Nanobody design against a phytoplasma DUF2963 protein

The starting design is a 124-residue nanobody (VHH) that sits on its target mainly through CDR2 and CDR3. The target is a DUF2963 domain-containing protein from Candidatus Phytoplasma sp. AldY-WA1, possibly just one domain of it.

Target sequence: MKFKKHTRKHGYKIIEEYNSNNQLIKQTTYYTDDKTIWYITEYNEHGKLIKETTYNFDGTINCIKEFNEDKKIIKKTCYYFNYKTI

Starting nanobody: QVQLVESGGGLVQTGDSLRLSCAASGRTLIESNMGWFRQAPGKERELVAAITSYTGSTYYADFAKGRFTISRDNAKNMLYLRMSSLKPEDTAVYYCAADDPDLPPNPEKLYDYWGQGTQVTVSS

Here is the predicted structure of the unmutated complex.
């Protein structure tokens, strides 16, 4: 059975999801308001990081990164508004 | 490697304004999530304001809302914190921080790179 744990690190709310073998498969980390998702990390059944999704403070997706077994980024998709970066 | 250097701190009076600057080298700031933190004596380091990569979405701690503004200048590779209506409670060392967009997240560090800090002292 999958299960969730609520925890805190450095004052940030974290929800961890585990598979039936007690392996972490997903971590959701919130901003200090405890409501806005900061980033989500996802792990395979061997405990290796496979995906990170970072969110903007309005809840929209900022970046999605996918990783190989050596923790190197193999795909990165980032979004930005047309704010001119000047 | 990324280096962050804060400047612009100093001694000011209650009600004054001050702009902190953070010069970054080694990487373009648009790629990094960044933030300003502060630490007063005997207290833990706390978030002041943050800005996301690319989009530039901003977040402010409650004490900073309405008084402080985070911004970045990608052409100059600079991050700023404009502080107004300063109070003695704002006295602290202020730190600039940035993540490494090529590294996995590390919840134990919050950000991958930290500056040395700049002192802000607000007298009555």
């Amino acid at each position: 059975m999958k299960f969730k744990k609520h925890t805190r690190k450095h004052g940030y709310k974290i929800i961890e999801e585990y598979n039936s073998n007690n392996q972490l498969i997903k971590q959701t980390t919130y901003y200090t308001d405890d409501k806005t998702i900061w980033y989500i990390t996802e792990y395979n059944e061997h405990g290796k990081l496979i995906k990170e999704t970072t969110y903007n403070f309005d809840g929209t997706i900022n970046c999605i990164k996918e990783f190989n077994e050596d923790k190197k980024i193999i795909k990165k998709t980032c979004y930005y508004f047309n704010y001119k970066t000047i | 490697q990324v280096q962050l250097v804060e400047s612009g701190g100093g001694l000011v009076q209650t009600g004054d304004s001050l702009r902190l600057s953070c010069a970054a080298s080694g990487r373009t700031l648009i790629e990094s999530n960044m933030g300003w933190f502060r630490q007063a004596p005997g207290k833990e380091r706390e978030l002041v304001a943050a800005i996301t990569s690319y989009t530039g979405s901003t977040y402010y701690a409650d004490f900073a809302k309405g008084r402080f503004t985070i911004s970045r200048d990608n052409a100059k590779n600079m991050l700023y914190l404009r502080m107004s209506s300063l109070k003695p409670e704002d006295t602290a060392v202020y730190y600039c921080a940035a993540d490494d967009p090529d590294l996995p997240p590390n919840p134990e560090k919050l950000y991958d790179y930290w500056g040395q800090g700049t002192q802000v002292t607000v007298s009555s």

Numbering is sequential along each chain, not an antibody scheme. CDR2 lies against the target's N56–F57 loop, N62 and the patch around Y80, while CDR3 stretches from the target's K9 and H10 across W38 and E52 to K65 and F67. All structures and outcomes here are computed, and none comes from an assay. Every swap is in the nanobody, and each mutant is compared with the parent sequence, the best design up to that point.

Carrying T58→V, the complex is predicted to be as stable as the parent's. This CDR2 residue only grazes the target's F57 before and after, so its hydroxyl appears to contribute little.

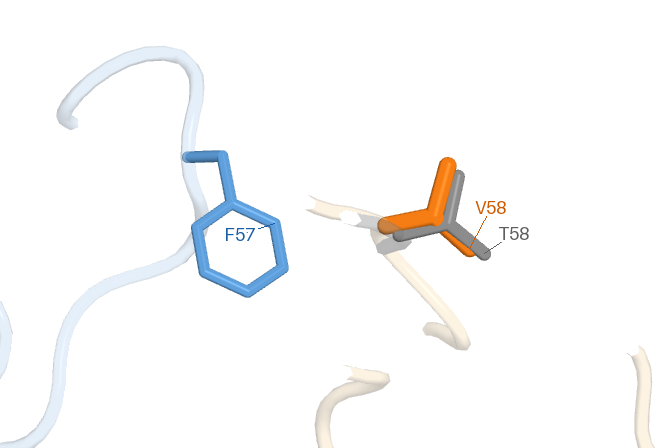
T58→V beside the target's F57, with the old side chain gray, the new one orange and target residues blue. In every panel, a dashed line is a polar contact in that particular model; the text counts only contacts that most of the models share.

Y59→R + P104→W is expected to make binding neither stronger nor weaker. In CDR2, arginine keeps the contact with the target's F57 but loses the tyrosine's packing on Y31 and hydrogen bond to T32. In CDR3, tryptophan adds the target's L49 to F67 and K71, while neighboring P105 leaves the target's T41. Gains and losses may cancel, but neither swap is tested alone.

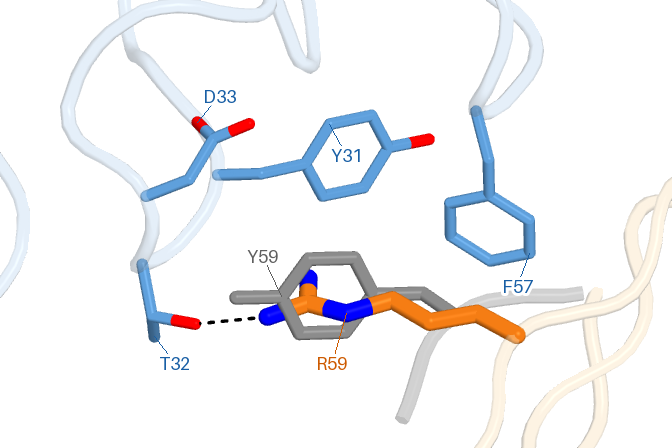
Y59→R with the target's Y31, T32, D33 and F57.

The T55→R change seems to do nothing for predicted binding. This CDR2 threonine hydrogen-bonds to the target's N62 and Y79 backbone. Arginine trades those bonds for a salt bridge with D58, a hydrogen bond to T60 and packing on F81, apparently an even exchange, and still rests on N56.

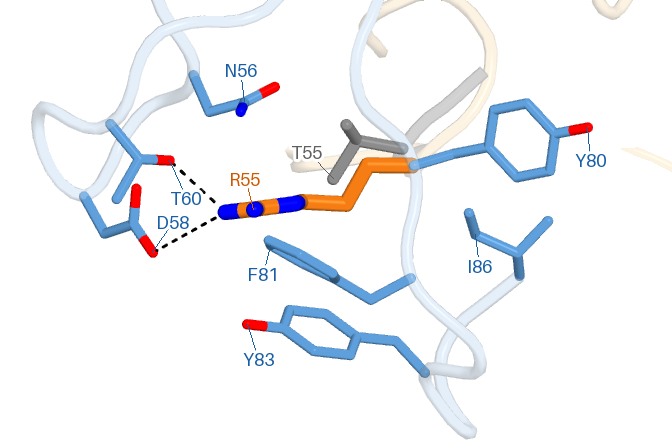
T55→R with target residues including N56, D58, T60 and F81.

Modeled next is M34→L, which appears to leave binding unaffected. Neither hydrophobic side chain makes steady contact with the target from this CDR1 position.

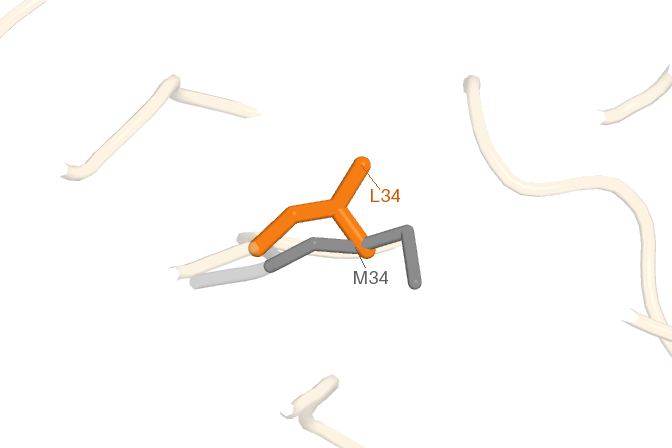
M34→L, with no target residue close enough to draw.

The modeled complex suggests that Y54→V does not change binding. The smaller CDR2 side chain still covers the target's C78 and Y80, though no longer C63. Elsewhere, the nanobody's E31 gains a salt bridge to the target's K76, and T55 loses its bond to the target's Y79 backbone. An aromatic ring seems optional here.

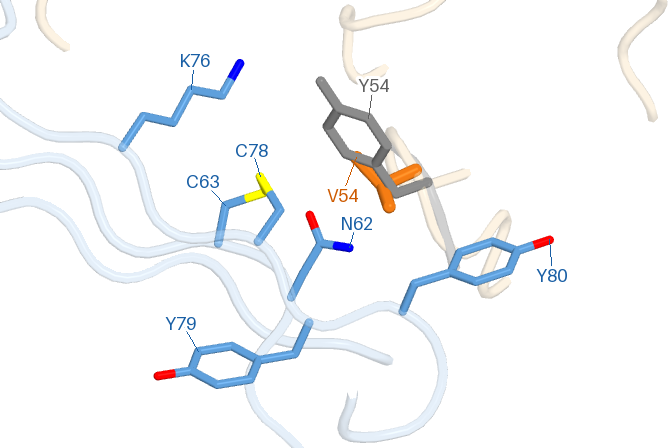
Y54→V with target residues including C63, K76, C78 and Y80.

With I51→L, the predicted complex is about as stable as before. Isoleucine at this CDR2 position has no steady target contact, and its isomer merely brushes the target's F57.

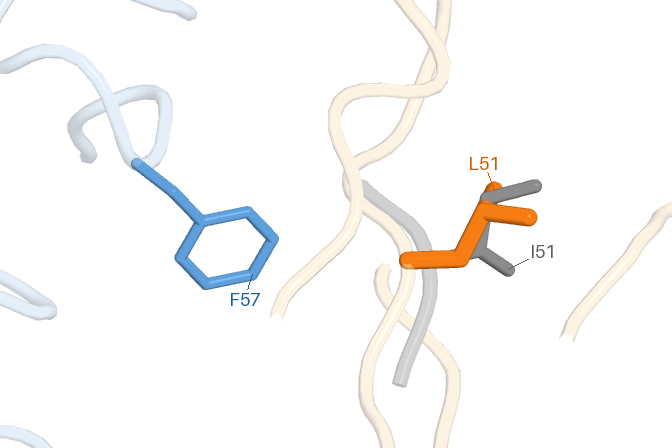
I51→L near the target's F57.

There is reason to expect that T55→N neither strengthens nor weakens binding. Asparagine stays against the target's N56 and hydrogen-bonds to the Y80 backbone in place of N62 and Y79. This spot seems to offer polar side chains interchangeable partners.

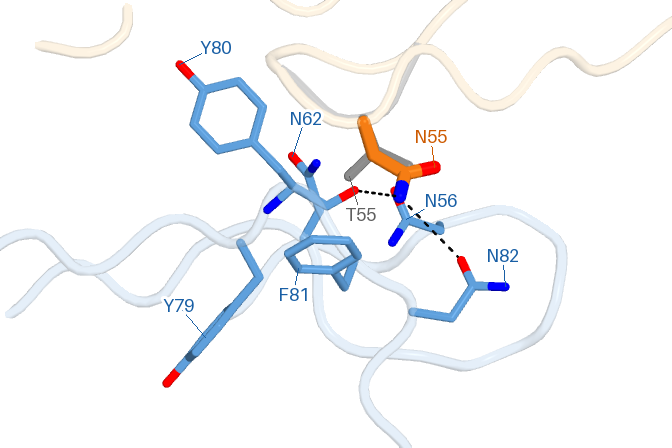
T55→N with target residues including N56, N62, Y79 and Y80.

The P101→A change seems to make no difference in the model. This CDR3 residue hydrogen-bonds to the target's K65 through its backbone, which alanine does equally well.

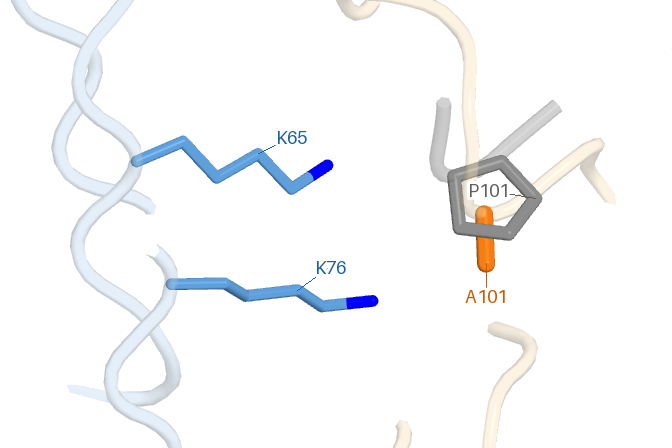
P101→A with the target's K65 and K76.

E108→I, once modeled, appears to leave binding as it was. The CDR3 glutamate forms a salt bridge with the target's K9 and a backbone hydrogen bond to H10, whereas isoleucine simply packs on H10. The charge pair may be worth little, as is common where water competes for both partners.

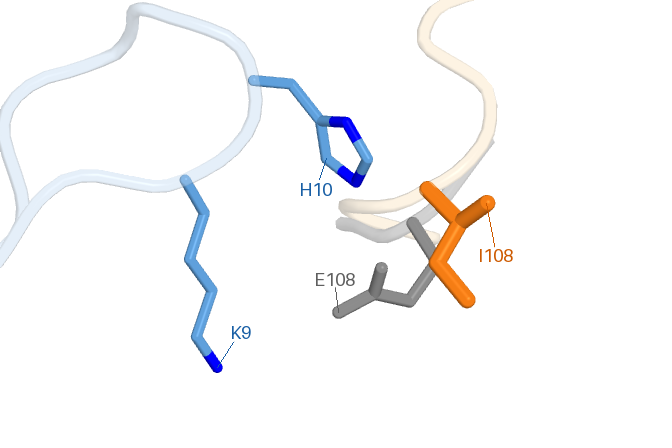
E108→I with the target's K9 and H10.

The prediction for S53→D + D102→P is that binding loosens greatly. In the parent, CDR2's S53 bonds to the target's N62 through both backbone and side chain, and CDR3's D102 lightly touches the target's I73 and K76. The mutant cannot be placed on the target reliably, so its contacts are unknown. Aspartate may fit poorly against N62, or proline may distort CDR3, but the two effects cannot be separated. Both swaps are dropped.

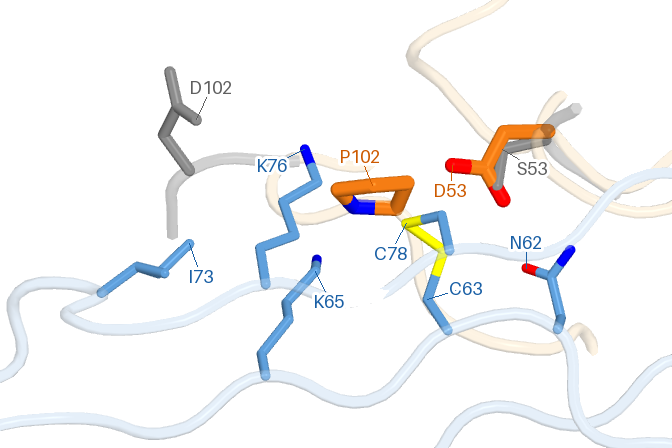
S53→D + D102→P laid onto the parent's pose, with target residues including N62, I73 and K76.

Carrying T55→E, the modeled complex appears as stable as the parent's. Glutamate retains the packing on the target's N56 and none of threonine's hydrogen bonds. Since positive, neutral and negative replacements all fare alike, those bonds look dispensable in this background. The starting design remains the parent.

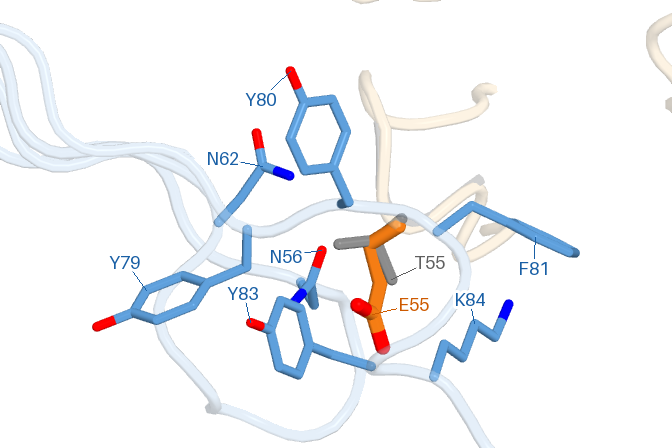
T55→E with target residues including N56, N62 and Y79.

P105→H is expected to make binding stronger. The CDR3 proline lies on the target's T41, L49 and E52 but cannot donate a hydrogen bond. Histidine packs on Y39 and E52 and bonds to E52 through both backbone and side chain, which plausibly explains the gain. Meanwhile the nanobody's E108 settles against the target's K9, and P104 leaves the target's K71. This mutant becomes the parent sequence.

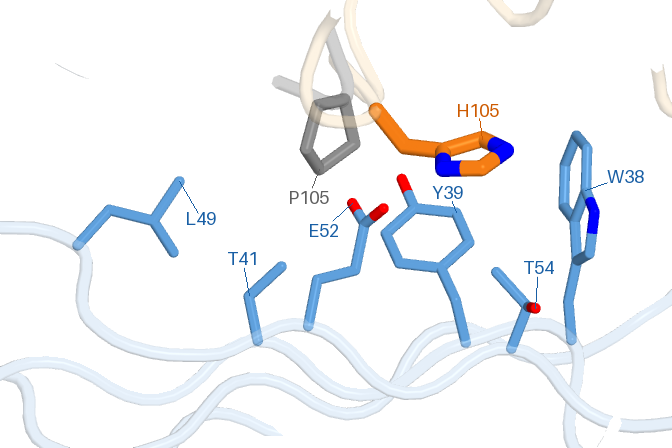
P105→H with target residues including Y39, T41, L49 and E52.

The N33→D + S53→A change seems to help predicted binding. In CDR1, N33 only skims the target's T54 and N62, whereas aspartate hydrogen-bonds to W38, whose ring NH suits a carboxylate. A53 gives up serine's side-chain bond to the target's N62 but keeps the backbone one. The nanobody's H105 replaces L110 against W38, and T55 bonds to the target's N56 instead of the Y79 backbone. Neither swap can be credited alone, and both are carried forward.

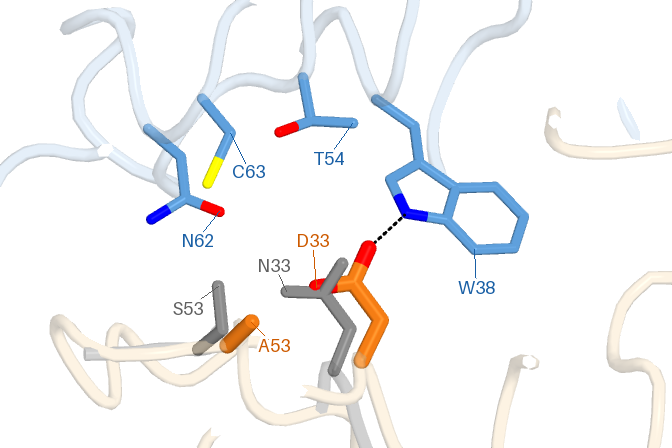
N33→D + S53→A with the target's W38, T54, N62 and C63.

H105→W is modeled on this new parent, and it appears to impair binding severely. Tryptophan keeps the backbone bond to the target's E52 and the packing on W38 and Y39, and adds contacts with T29 and T41. However, it loses histidine's side-chain bond and packing with E52, and the nanobody's T55 loses its bond to the target's N56. The site probably values a polar fit to E52 over bulk, and H105 stays.

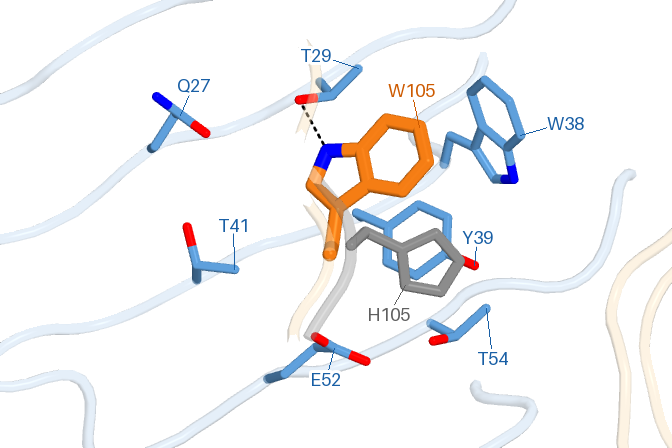
H105→W with target residues including T29, W38, Y39, T41 and E52.

The modeled complex suggests that M34→N tightens binding. Like methionine and leucine, asparagine has no steady target contact, and the only contact change is that framework residue L47 leaves the target's T32. The contacts do not explain the gain, though an indirect effect on CDR1 is possible. The swap joins the parent sequence.

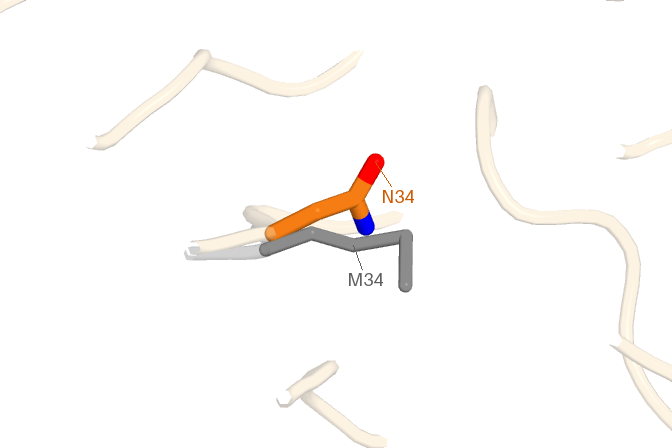
M34→N, with no target residue near enough to show.

With S57→K, the complex is predicted to be far less stable. This CDR2 serine nestles against the target's N56 and F57 and hydrogen-bonds to the F57 backbone. Lysine keeps only the N56 contact. The nanobody's Y54 also comes off the target's C63 and C78, and P107 off the target's K9, suggesting that the long side chain disturbs the wider fit. S57 is retained.

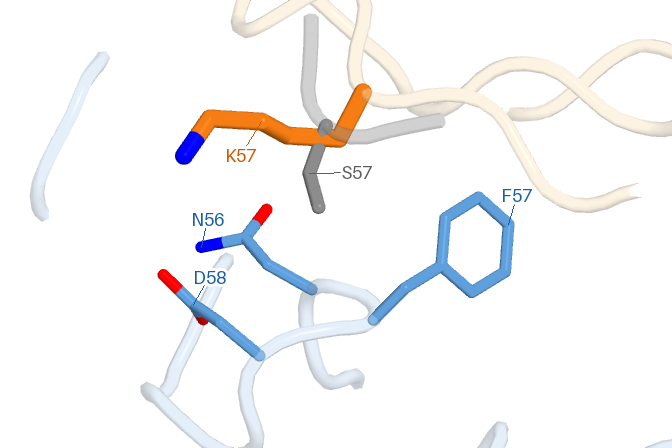
S57→K with the target's N56, F57 and D58.

There is reason to expect that D99→R leaves binding no stronger or weaker. The CDR3 aspartate makes only marginal contact with the target's W38. Arginine brings a like charge near the target's K65, and the nanobody's P107 loses contact with the target's I14, yet neither has an evident cost. The swap is not kept.

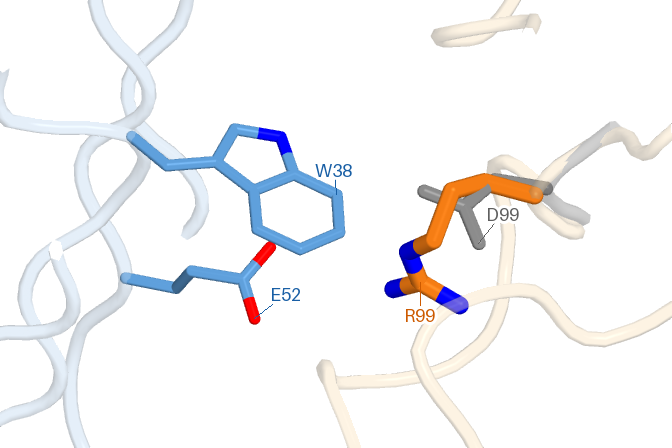
D99→R with the target's W38 and E52.

The best design overall carries N33→D + M34→N + S53→A + P105→H. Its interface is modeled with confidence, and it is predicted to bind far better than the starting design.

Final nanobody: QVQLVESGGGLVQTGDSLRLSCAASGRTLIESDNGWFRQAPGKERELVAAITAYTGSTYYADFAKGRFTISRDNAKNMLYLRMSSLKPEDTAVYYCAADDPDLPHNPEKLYDYWGQGTQVTVSS

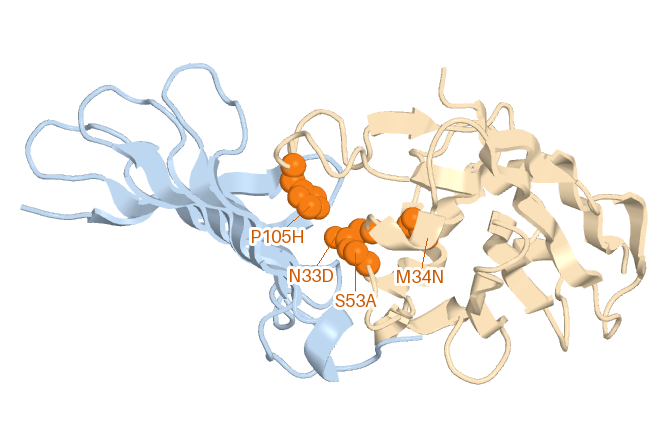
The whole final complex, with the target pale blue, the nanobody pale orange and the side chains that differ from the start as orange spheres.

For this target, the predictions favor close polar fits at nanobody positions 105 and 57. Histidine at 105 bonds to the target's E52 while lying on W38 and Y39, and a small serine at 57 bonds to the target's F57 backbone. They also favor D33, which bonds to the target's W38, in combination with A53, whose backbone holds the target's N62. Asparagine is preferred at 34, for reasons the contacts leave open.

Around these, the nanobody's Y54 covers the target's C63, C78 and Y80, although valine also served earlier on, and Y59 meets the target's Y31–D33 loop and F57. In CDR3, P101 bonds to the target's K65, P104 rests on L49 and F67, and P107, E108 and L110 cover the stretch from K9 to I14. Positions 51, 55, 58, 99, 101 and 108 tolerate the swaps tried without predicted gain, so a new salt bridge or extra contact is no guarantee of improvement. The predictions argue against tryptophan at 105, lysine at 57, and aspartate at 53 combined with proline at 102.